The surface covered by this binder was a shallow-sounding mix of chemistries spread over helices and loops: a patch of leucines, glycine and methionine, accompanied by polar and charged side chains. It belongs to an RCK N-terminal domain-containing protein from Halobellus. All the structures were predicted, and every effect on binding was computed from them rather than measured.

Target sequence: MTDTHILVLGGGQIGRRLAEDLTDHPATGDVGFVDGSETAVESAGSNGVTATHAPVTDTDSTAVETARNADVVVLTGDNDGMNLLLAQRVRLRDADIDLVVLVNDPRNREAFDELDVDTVCVAETTAAALDVRISALTTPEENADPIEDSPTRGAVSESSDRSTDRMVR

Starting binder, a 70-residue minibinder: HLLRALELQLRVADPDDRKRVRAAVLAFLMYYFGYFYDEARPAVDEFFAQNSVRRLRENPEALLEFVRRQ

Predicted starting complex, target first:
């Protein structure tokens, strides 16, 4: 049994929410959060997260120094270039740490392919979630319905062909 | 100075670690110059085809001049 120590870097309210949710996992050890938003840090701290208010940038040492004690580091910032800079600095200090990085713009996705990191593409994930919600609103179950394209709609009550028609209305 | 951060990355890299230095230059252009990866990559790849990390550690001005031209 090992407790996993996770550090969330940046992301404001997104990073706060992730850090708080992670404290609910049974195998998770301490959850840390470093963010430039005082409000996000205070809220996370009130909910059991070890939160530090500091800039999450390449010119401030707090984020990278805090990462020294983590097993997993999650970069949730809204700028892909800064996420890439920080990922490189964390990896430079610890070859074995697990890094998970948000990619905010799909044009930047390939920049991370050569690093040893896991990525989550915000645009793809968000679009997929919205698509599911919109599709549920615009595609009633009629499309799972009957076999035959009826020449005229609906007048057939012969009932001999409700068979295995996956096209449903 | 803006370029000082990039010079530091070059100083701490292994002489044969082109991958890391290239990634640092790309990230620098993406953040500080506002480039998308696909905008920065061709010029960066061409530059590193002509310049090894070992040579750049010996002459960091070549890297700084490259960045300034972008």
């Amino acid at each position: 049994m090992t407790d996993t120590h996770i550090l969330v870097l940046g992301g404001g309210q997104i990073g706060r929410r992730l850090a708080e949710d992670l404290t609910d996992h049974p195998a998770t050890g301490d959850v840390g959060f470093v963010d430039g938003s005082e409000t996000a840090v205070e809220s996370a701290g009130s909910n059991g997260v070890t939160a530090t208010h500091a800039p999450v940038t390449d010119t401030d040492s707090t984020a990278v120094e805090t990462a020294r004690n983590a097993d997993v580091v999650v970069l949730t910032g809204d700028n892909d270039g800064m996420n890439l800079l920080l990922a490189q600095r964390v990896r430079l200090r610890d070859a074995d740490i697990d890094l998970v990085v948000l990619v905010n713009d799909p044009r930047n996705r390939e920049a991370f392919d050569e690093l040893d990191v896991d990525t989550v593409c915000v645009a793809e994930t968000t679009a997929a979630a919205l698509d599911v919600r919109i599709s549920a609103l615009t595609t009633p179950e009629e499309n799972a319905d009957p076999i035959e394209d009826s020449p005229t709609r609906g007048a057939v009550s012969e009932s001999s062909d409700r068979s295995t028609d996956r096209m449903v209305r | 100075h803006l370029l000082r951060a990039l010079e530091l990355q070059l100083r701490v890299a292994d002489p044969d670690d082109r991958k890391r230095v290239r990634a640092a230059v790309l990230a620098f252009l993406m953040y500080y110059f506002g480039y998308f990866y696909d905008e920065a990559r061709p010029a960066v790849d061409e530059f590193f085809a002509q310049n090894s990390v070992r040579r750049l550690r010996e002459n960091p001005e070549a890297l700084l001049e490259f960045v300034r031209r972008q």

At the start, the binder's second helix made most of the contacts. Its A27, M30 and Y31 lay over the target's G81, L84 and L85, while its R22 formed a salt bridge with target E114. Further along, binder F36, Y37, D38 and E39 met the target around R107 and N108. Each variant was made from the running best and compared with it.

## Variant 1: Y37E

Y37E, in the binder's third helix, was predicted to weaken binding. The tyrosine had rested against target N108, E110 and A111, with a backbone hydrogen bond to N108. Glutamate kept those contacts but brought a negative charge close to E110. Losing the broad aromatic ring may have been costly, and repulsion may have added to it. A new salt bridge from binder R41 to target E110 did not rescue the variant, so the starting design stayed.

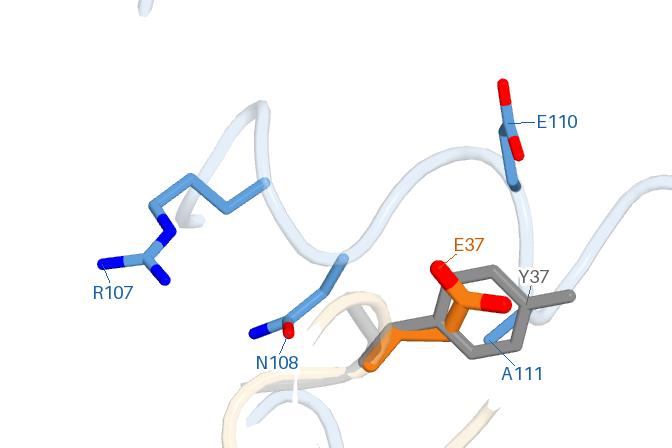
Y37E beside target R107, N108, E110 and A111, with the old side chain in gray, the new one in orange and target residues in blue. Dashes in these pictures mark polar contacts in a single prediction; the text counts only contacts that most of the models share.

## Variant 2: A23I

In the second helix, A23I was predicted to strengthen binding. Alanine had offered a backbone hydrogen bond to target Q88, whereas isoleucine packed against target L84, Q88 and L115. Binder R20 now made a backbone hydrogen bond to Q88. The larger, branched side chain probably covered hydrophobic surface that a methyl group could not reach. This became the running best.

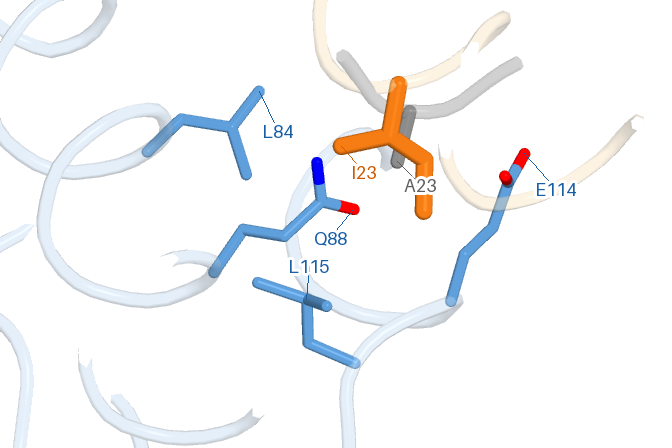
A23I with target L84, Q88, E114 and L115.

## Variant 3: A24V, A27L and D38E

Together, A24V, A27L and D38E were predicted to weaken binding sharply. Binder A24 had only grazed target L85 and Q88, A27 had sat against L84 and L85, and D38 had paired with R107. The variant gave no reliable bound pose, so there were no new contacts to read. Enlarging the alanines could have crowded the interface, but no single mutation could be blamed, and all were dropped.

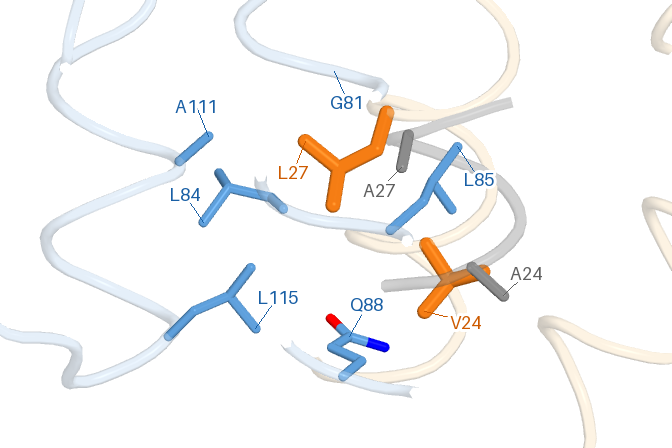
A27L and A24V near target G81, L84, L85, Q88, A111 and L115.

## Variant 4: A27W

A27W alone greatly weakened predicted binding. Where alanine had nestled against target L84 and L85, tryptophan left the complex without a trustworthy arrangement. Leucines often welcome a hydrophobic partner, but only if there is room. Here the helix probably ran too close to the target to admit a large ring system. Alanine stayed.

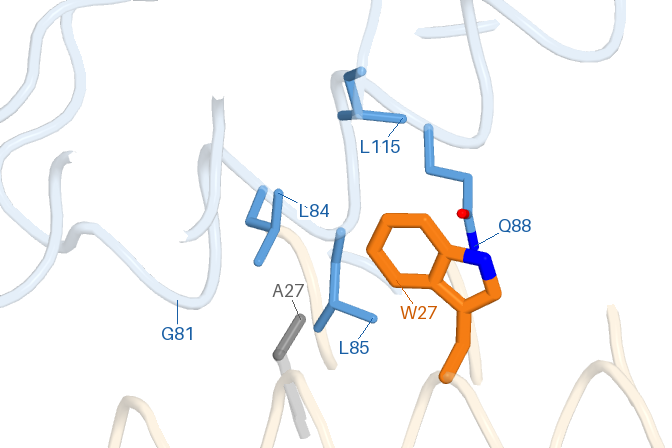
A27W, laid onto the earlier design's pose, with target G81, L84, L85, Q88 and L115.

## Variant 5: A27P

The prediction for A27P was much weaker binding. Again, the alanine's fit against target L84 and L85 gave way to an uncertain pose. Proline is compact, but it lacks the backbone hydrogen that a helix needs and tends to introduce a kink. It may have distorted the helix carrying most of the interface, and it was rejected.

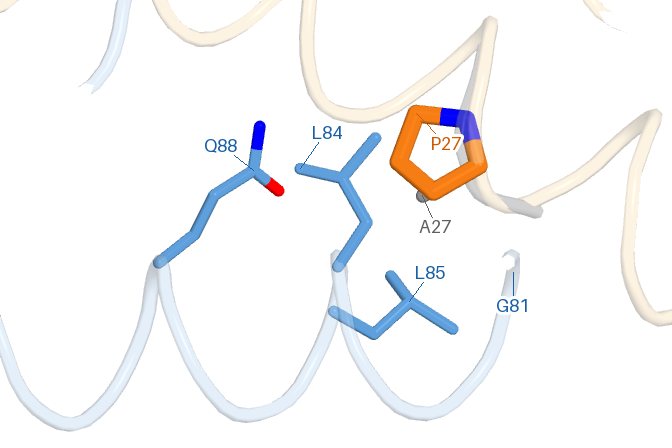
A27P with target G81, L84, L85 and Q88.

## Variant 6: Y32M

Y32M, later in the second helix, left predicted binding about the same. Tyrosine had packed against target D58 and hydrogen-bonded to it, while methionine made no lasting contact with the target. A visible hydrogen bond had therefore vanished at little apparent cost, perhaps because water could satisfy the aspartate nearly as well. The running best kept its tyrosine.

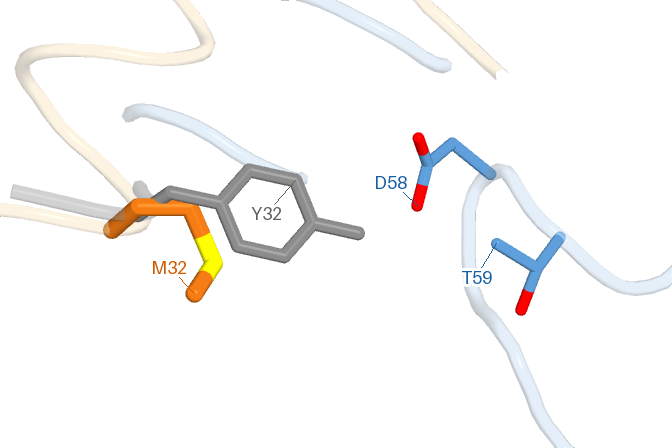
Y32M near target D58 and T59.

## Variant 7: R22D and Y37W

Combining R22D with Y37W was predicted to weaken binding severely. Binder R22 had formed a salt bridge with target E114, and Y37 had hydrogen-bonded to that same glutamate while lying against N108, E110 and A111. No convincing pose emerged. Aspartate could have turned attraction into repulsion, and tryptophan could have fitted the tyrosine's site poorly. The effects could not be separated, and neither mutation was kept.

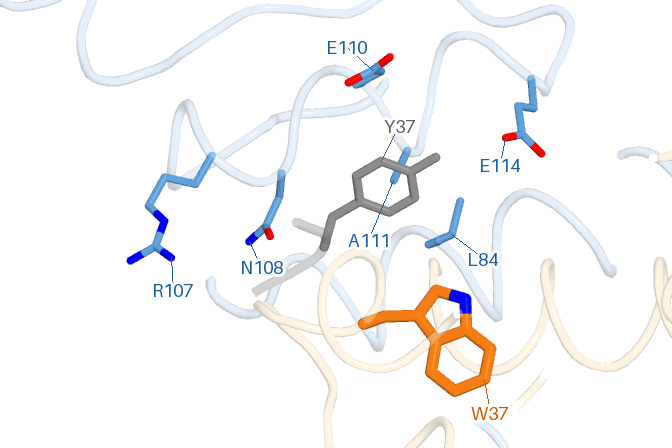
Y37W, laid onto the earlier design's pose, with target L84, R107, N108, E110, A111 and E114.

## Variant 8: R20Q

With R20Q, in the second helix, predicted binding strengthened. Arginine had packed against target Q88 and L92 and made a backbone hydrogen bond to Q88. Glutamine kept that bond and the L92 contact, but gained nothing new, so the contacts did not explain the improvement. A shorter, neutral side chain may simply have been easier to accommodate beside a leucine. The mutation joined A23I in the running best.

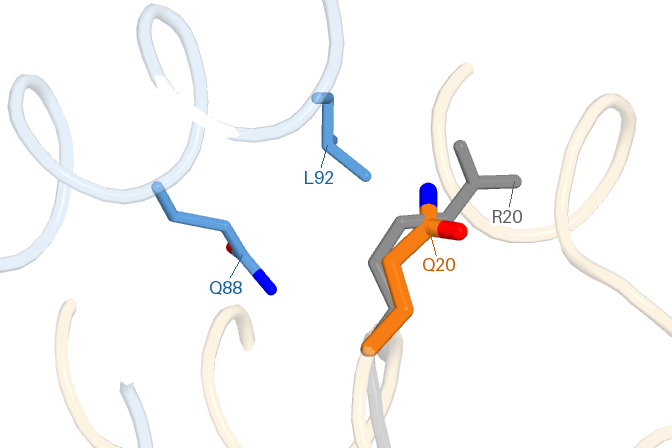
R20Q with target Q88 and L92.

## Variant 9: A27M and Y32G

A27M with Y32G was predicted to make binding far weaker. Binder A27 had touched target L84 and L85, and Y32 had engaged D58, but the variant could not be placed with any assurance. Since the D58 contact had already proved dispensable, suspicion fell on the extra bulk at position 27. Glycine at 32 could also have loosened the helix, however, so the cause remained open. Both were discarded.

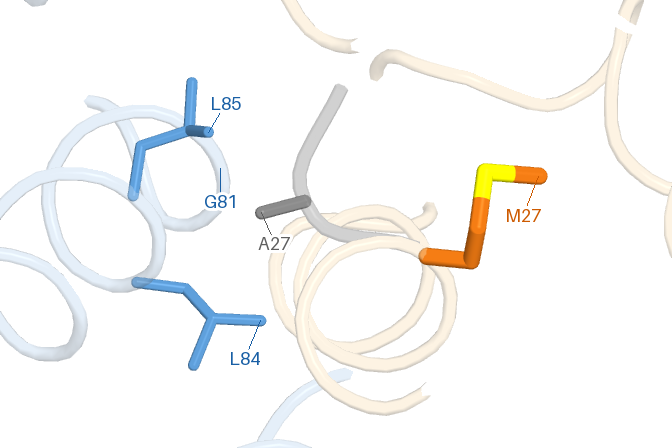
A27M, laid onto the earlier design's pose, with target G81, L84 and L85.

## Variant 10: K19R

K19R, in the second helix, made no appreciable difference to predicted binding. Lysine had leaned on target E114 and hydrogen-bonded to its backbone. Arginine kept the packing without the hydrogen bond. Either long, positive side chain seemed acceptable beside this acidic residue, and lysine remained.

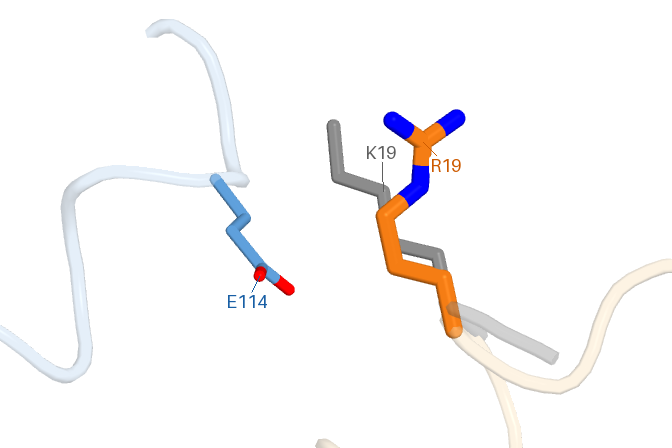
K19R beside target E114.

## Variant 11: L2I and A27G

The pair L2I and A27G was predicted to strengthen binding. Position 2, in the binder's first helix, had no persistent target contact with either residue. At position 27, alanine's packing against target L84 and L85 became glycine's light touch on G81, L84 and L85.

Glycine usually costs a helix some stability, but removing the methyl group may have let this one settle more comfortably against the target. That would fit the poor showing of every larger residue tried there, although an indirect contribution from L2I could not be excluded. Both mutations were carried forward.

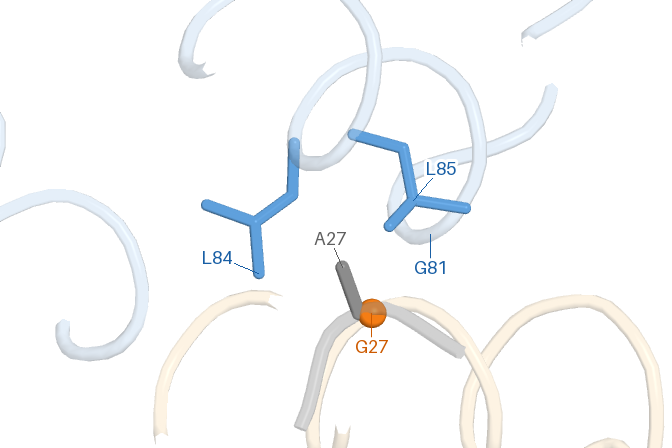
A27G with target G81, L84 and L85.

## Variant 12: Y37H

Predicted binding weakened substantially with Y37H. Like tyrosine, histidine lay against target N108, E110 and A111 and kept the backbone hydrogen bond to N108. Elsewhere, binder Q9 gained contacts with target L85 and R89, while binder K19 lost its hydrogen bond to E114 and D38 lost its salt bridge with R107.

The local contacts did not account for so large a drop. Still, neutral histidine had fared badly just as glutamate had, which suggested that tyrosine's size and shape mattered beyond any question of charge. Tyrosine was retained.

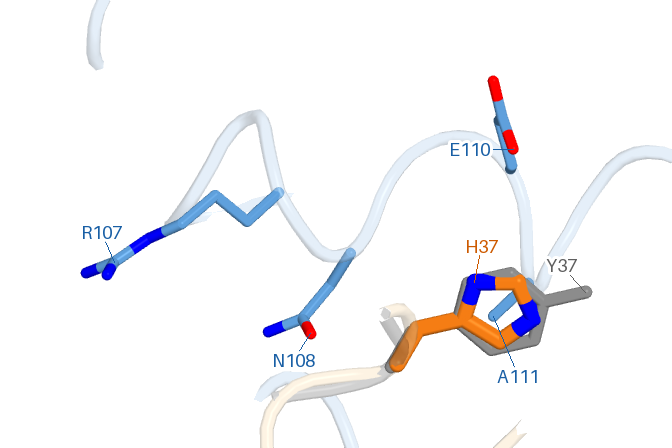
Y37H with target R107, N108, E110 and A111.

## Variant 13: L8Q, A13I and E39D

L8Q, A13I and E39D together were predicted to strengthen binding. Neither L8, in the first helix, nor A13, in the following loop, had held a steady target contact. Now Q8 brushed target T59 and R89, and I13 brushed Q88 and L92. In the third helix, D39 lost the salt bridge that glutamate had made with target R107, and binder D38 lost its own as well.

Meanwhile, the unchanged binder Q9 packed against target L85 and hydrogen-bonded to its backbone and to R89. Engaging the first helix may have helped, though similar contacts had appeared with Y37H without saving that variant. No mutation could claim the credit alone, and all three entered the running best.

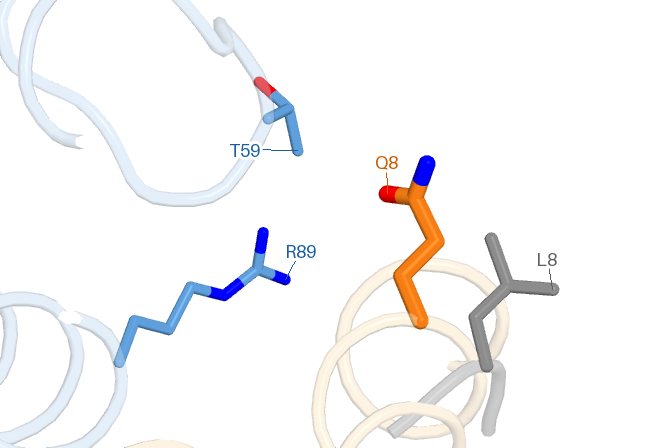
L8Q near target T59 and R89, with the old binder laid onto the new pose.

## Variant 14: Q8E, Y31F and D38Q

The combination of Q8E, Y31F and D38Q left predicted binding essentially unchanged. Binder E8 only skimmed target R89, where glutamine had also reached T59. F31 covered target N79, G81 and M82 as tyrosine had. Q38 still lay against target R107, shedding the aspartate's unfavorable charge near E110 but also its backbone hydrogen bond to R107. These effects may have been small or may have cancelled, and none of the mutations was adopted.

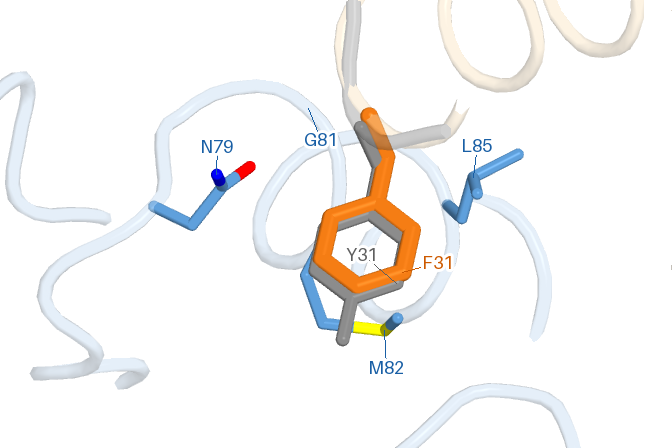
Y31F with target N79, G81, M82 and L85.

## Variant 15: Y31F

On its own, Y31F was predicted to be about neutral for binding. Both rings packed against target N79, G81 and M82, suggesting that the hydroxyl added little. Binder L26 gained packing against target L84 and A111, while binder R22 lost its salt bridge with E114 and D38 lost its hold on R107. The running best stood.

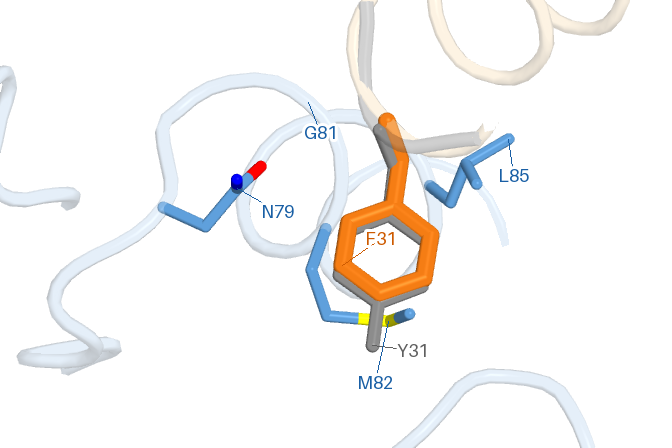
Y31F beside target N79, G81, M82 and L85.

## Variant 16: F28Y

For F28Y, in the second helix, the prediction was much the same binding as before. Either ring made only glancing contact with target L85, so the added hydroxyl probably had little to do. Binder L26 again gained packing, while the R22 salt bridge disappeared, along with I23's contact with target L115 and Y37's packing on target N108. Phenylalanine stayed.

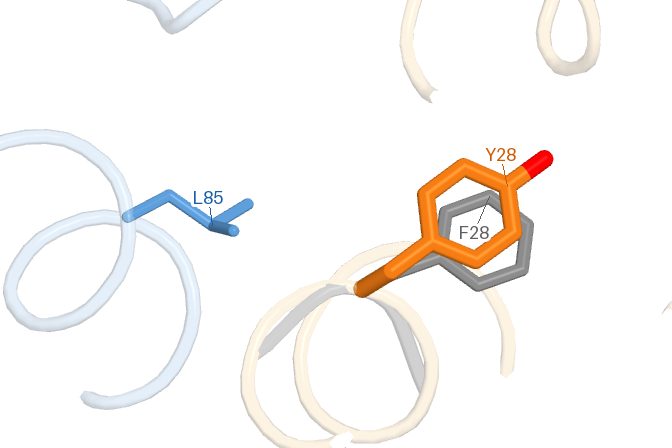
F28Y near target L85.

## Variant 17: Y31R, F36S and Y37K

Y31R, F36S and Y37K together were predicted to weaken binding. Binder R31 formed a salt bridge with target D58 and lay against G81, M82 and L85, giving up N79. In the loop, F36 had packed against target D105 and R107, whereas serine scarcely reached N108. K37 kept the tyrosine's contacts and added a salt bridge with target E110. Binder L26 gained packing, but R22 and D38 lost their links to the target.

The new charge pairs apparently could not repay the loss of the aromatic rings, though the cost could not be assigned to one position. The variant was set aside.

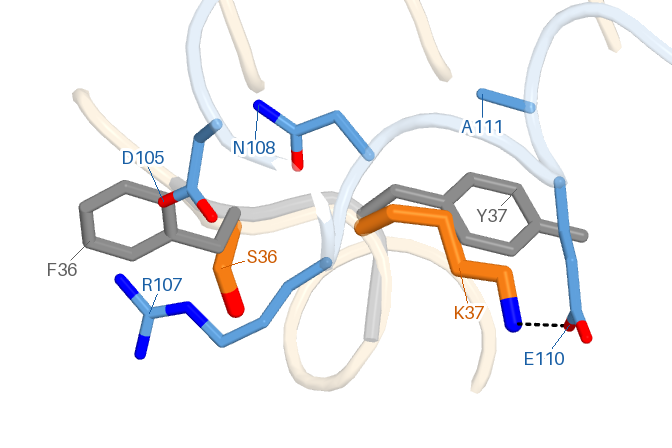
Y37K and F36S with target D105, R107, N108, E110 and A111.

## What this target wants

The best design overall was variant 13, carrying L2I, L8Q, A13I, R20Q, A23I, A27G and E39D. It had a confidently modelled interface and was predicted to bind far more strongly than the starting design.

Final sequence: HILRALEQQLRVIDPDDRKQVRIAVLGFLMYYFGYFYDDARPAVDEFFAQNSVRRLRENPEALLEFVRRQ

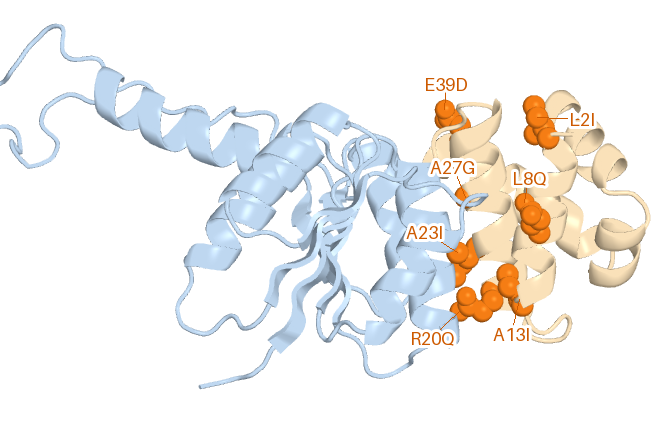
The whole final complex, with the target in pale blue, the binder in pale orange and side chains that differ from the start as orange spheres.

The predictions favored a close fit between the binder's second helix and the target's hydrophobic patch. Binder position 23 did better with isoleucine, reaching target L84 and L115, while position 27 called for minimal bulk, glycine or alanine. M30, never varied, covered target G81, L84 and A111. Position 31 accepted either tyrosine or phenylalanine over target G81 and M82, and tyrosine at 37, against target N108, E110 and A111, was never bettered. Beside it, F36 rested on target D105 and R107.

Around that core, the predictions favored neutral glutamine at binder position 20, near target Q88 and L92, and tolerated lysine or arginine at 19, beside target E114. Binder Q9 linked the first helix to target L85, Q88 and R89. The hydrogen bond to target D58 and the salt bridges to R107 and E114 could be lost without a net predicted penalty. What the predictions argued against was bulk or proline at 27, replacing the tyrosine at 37, and trading aromatic packing for extra salt bridges.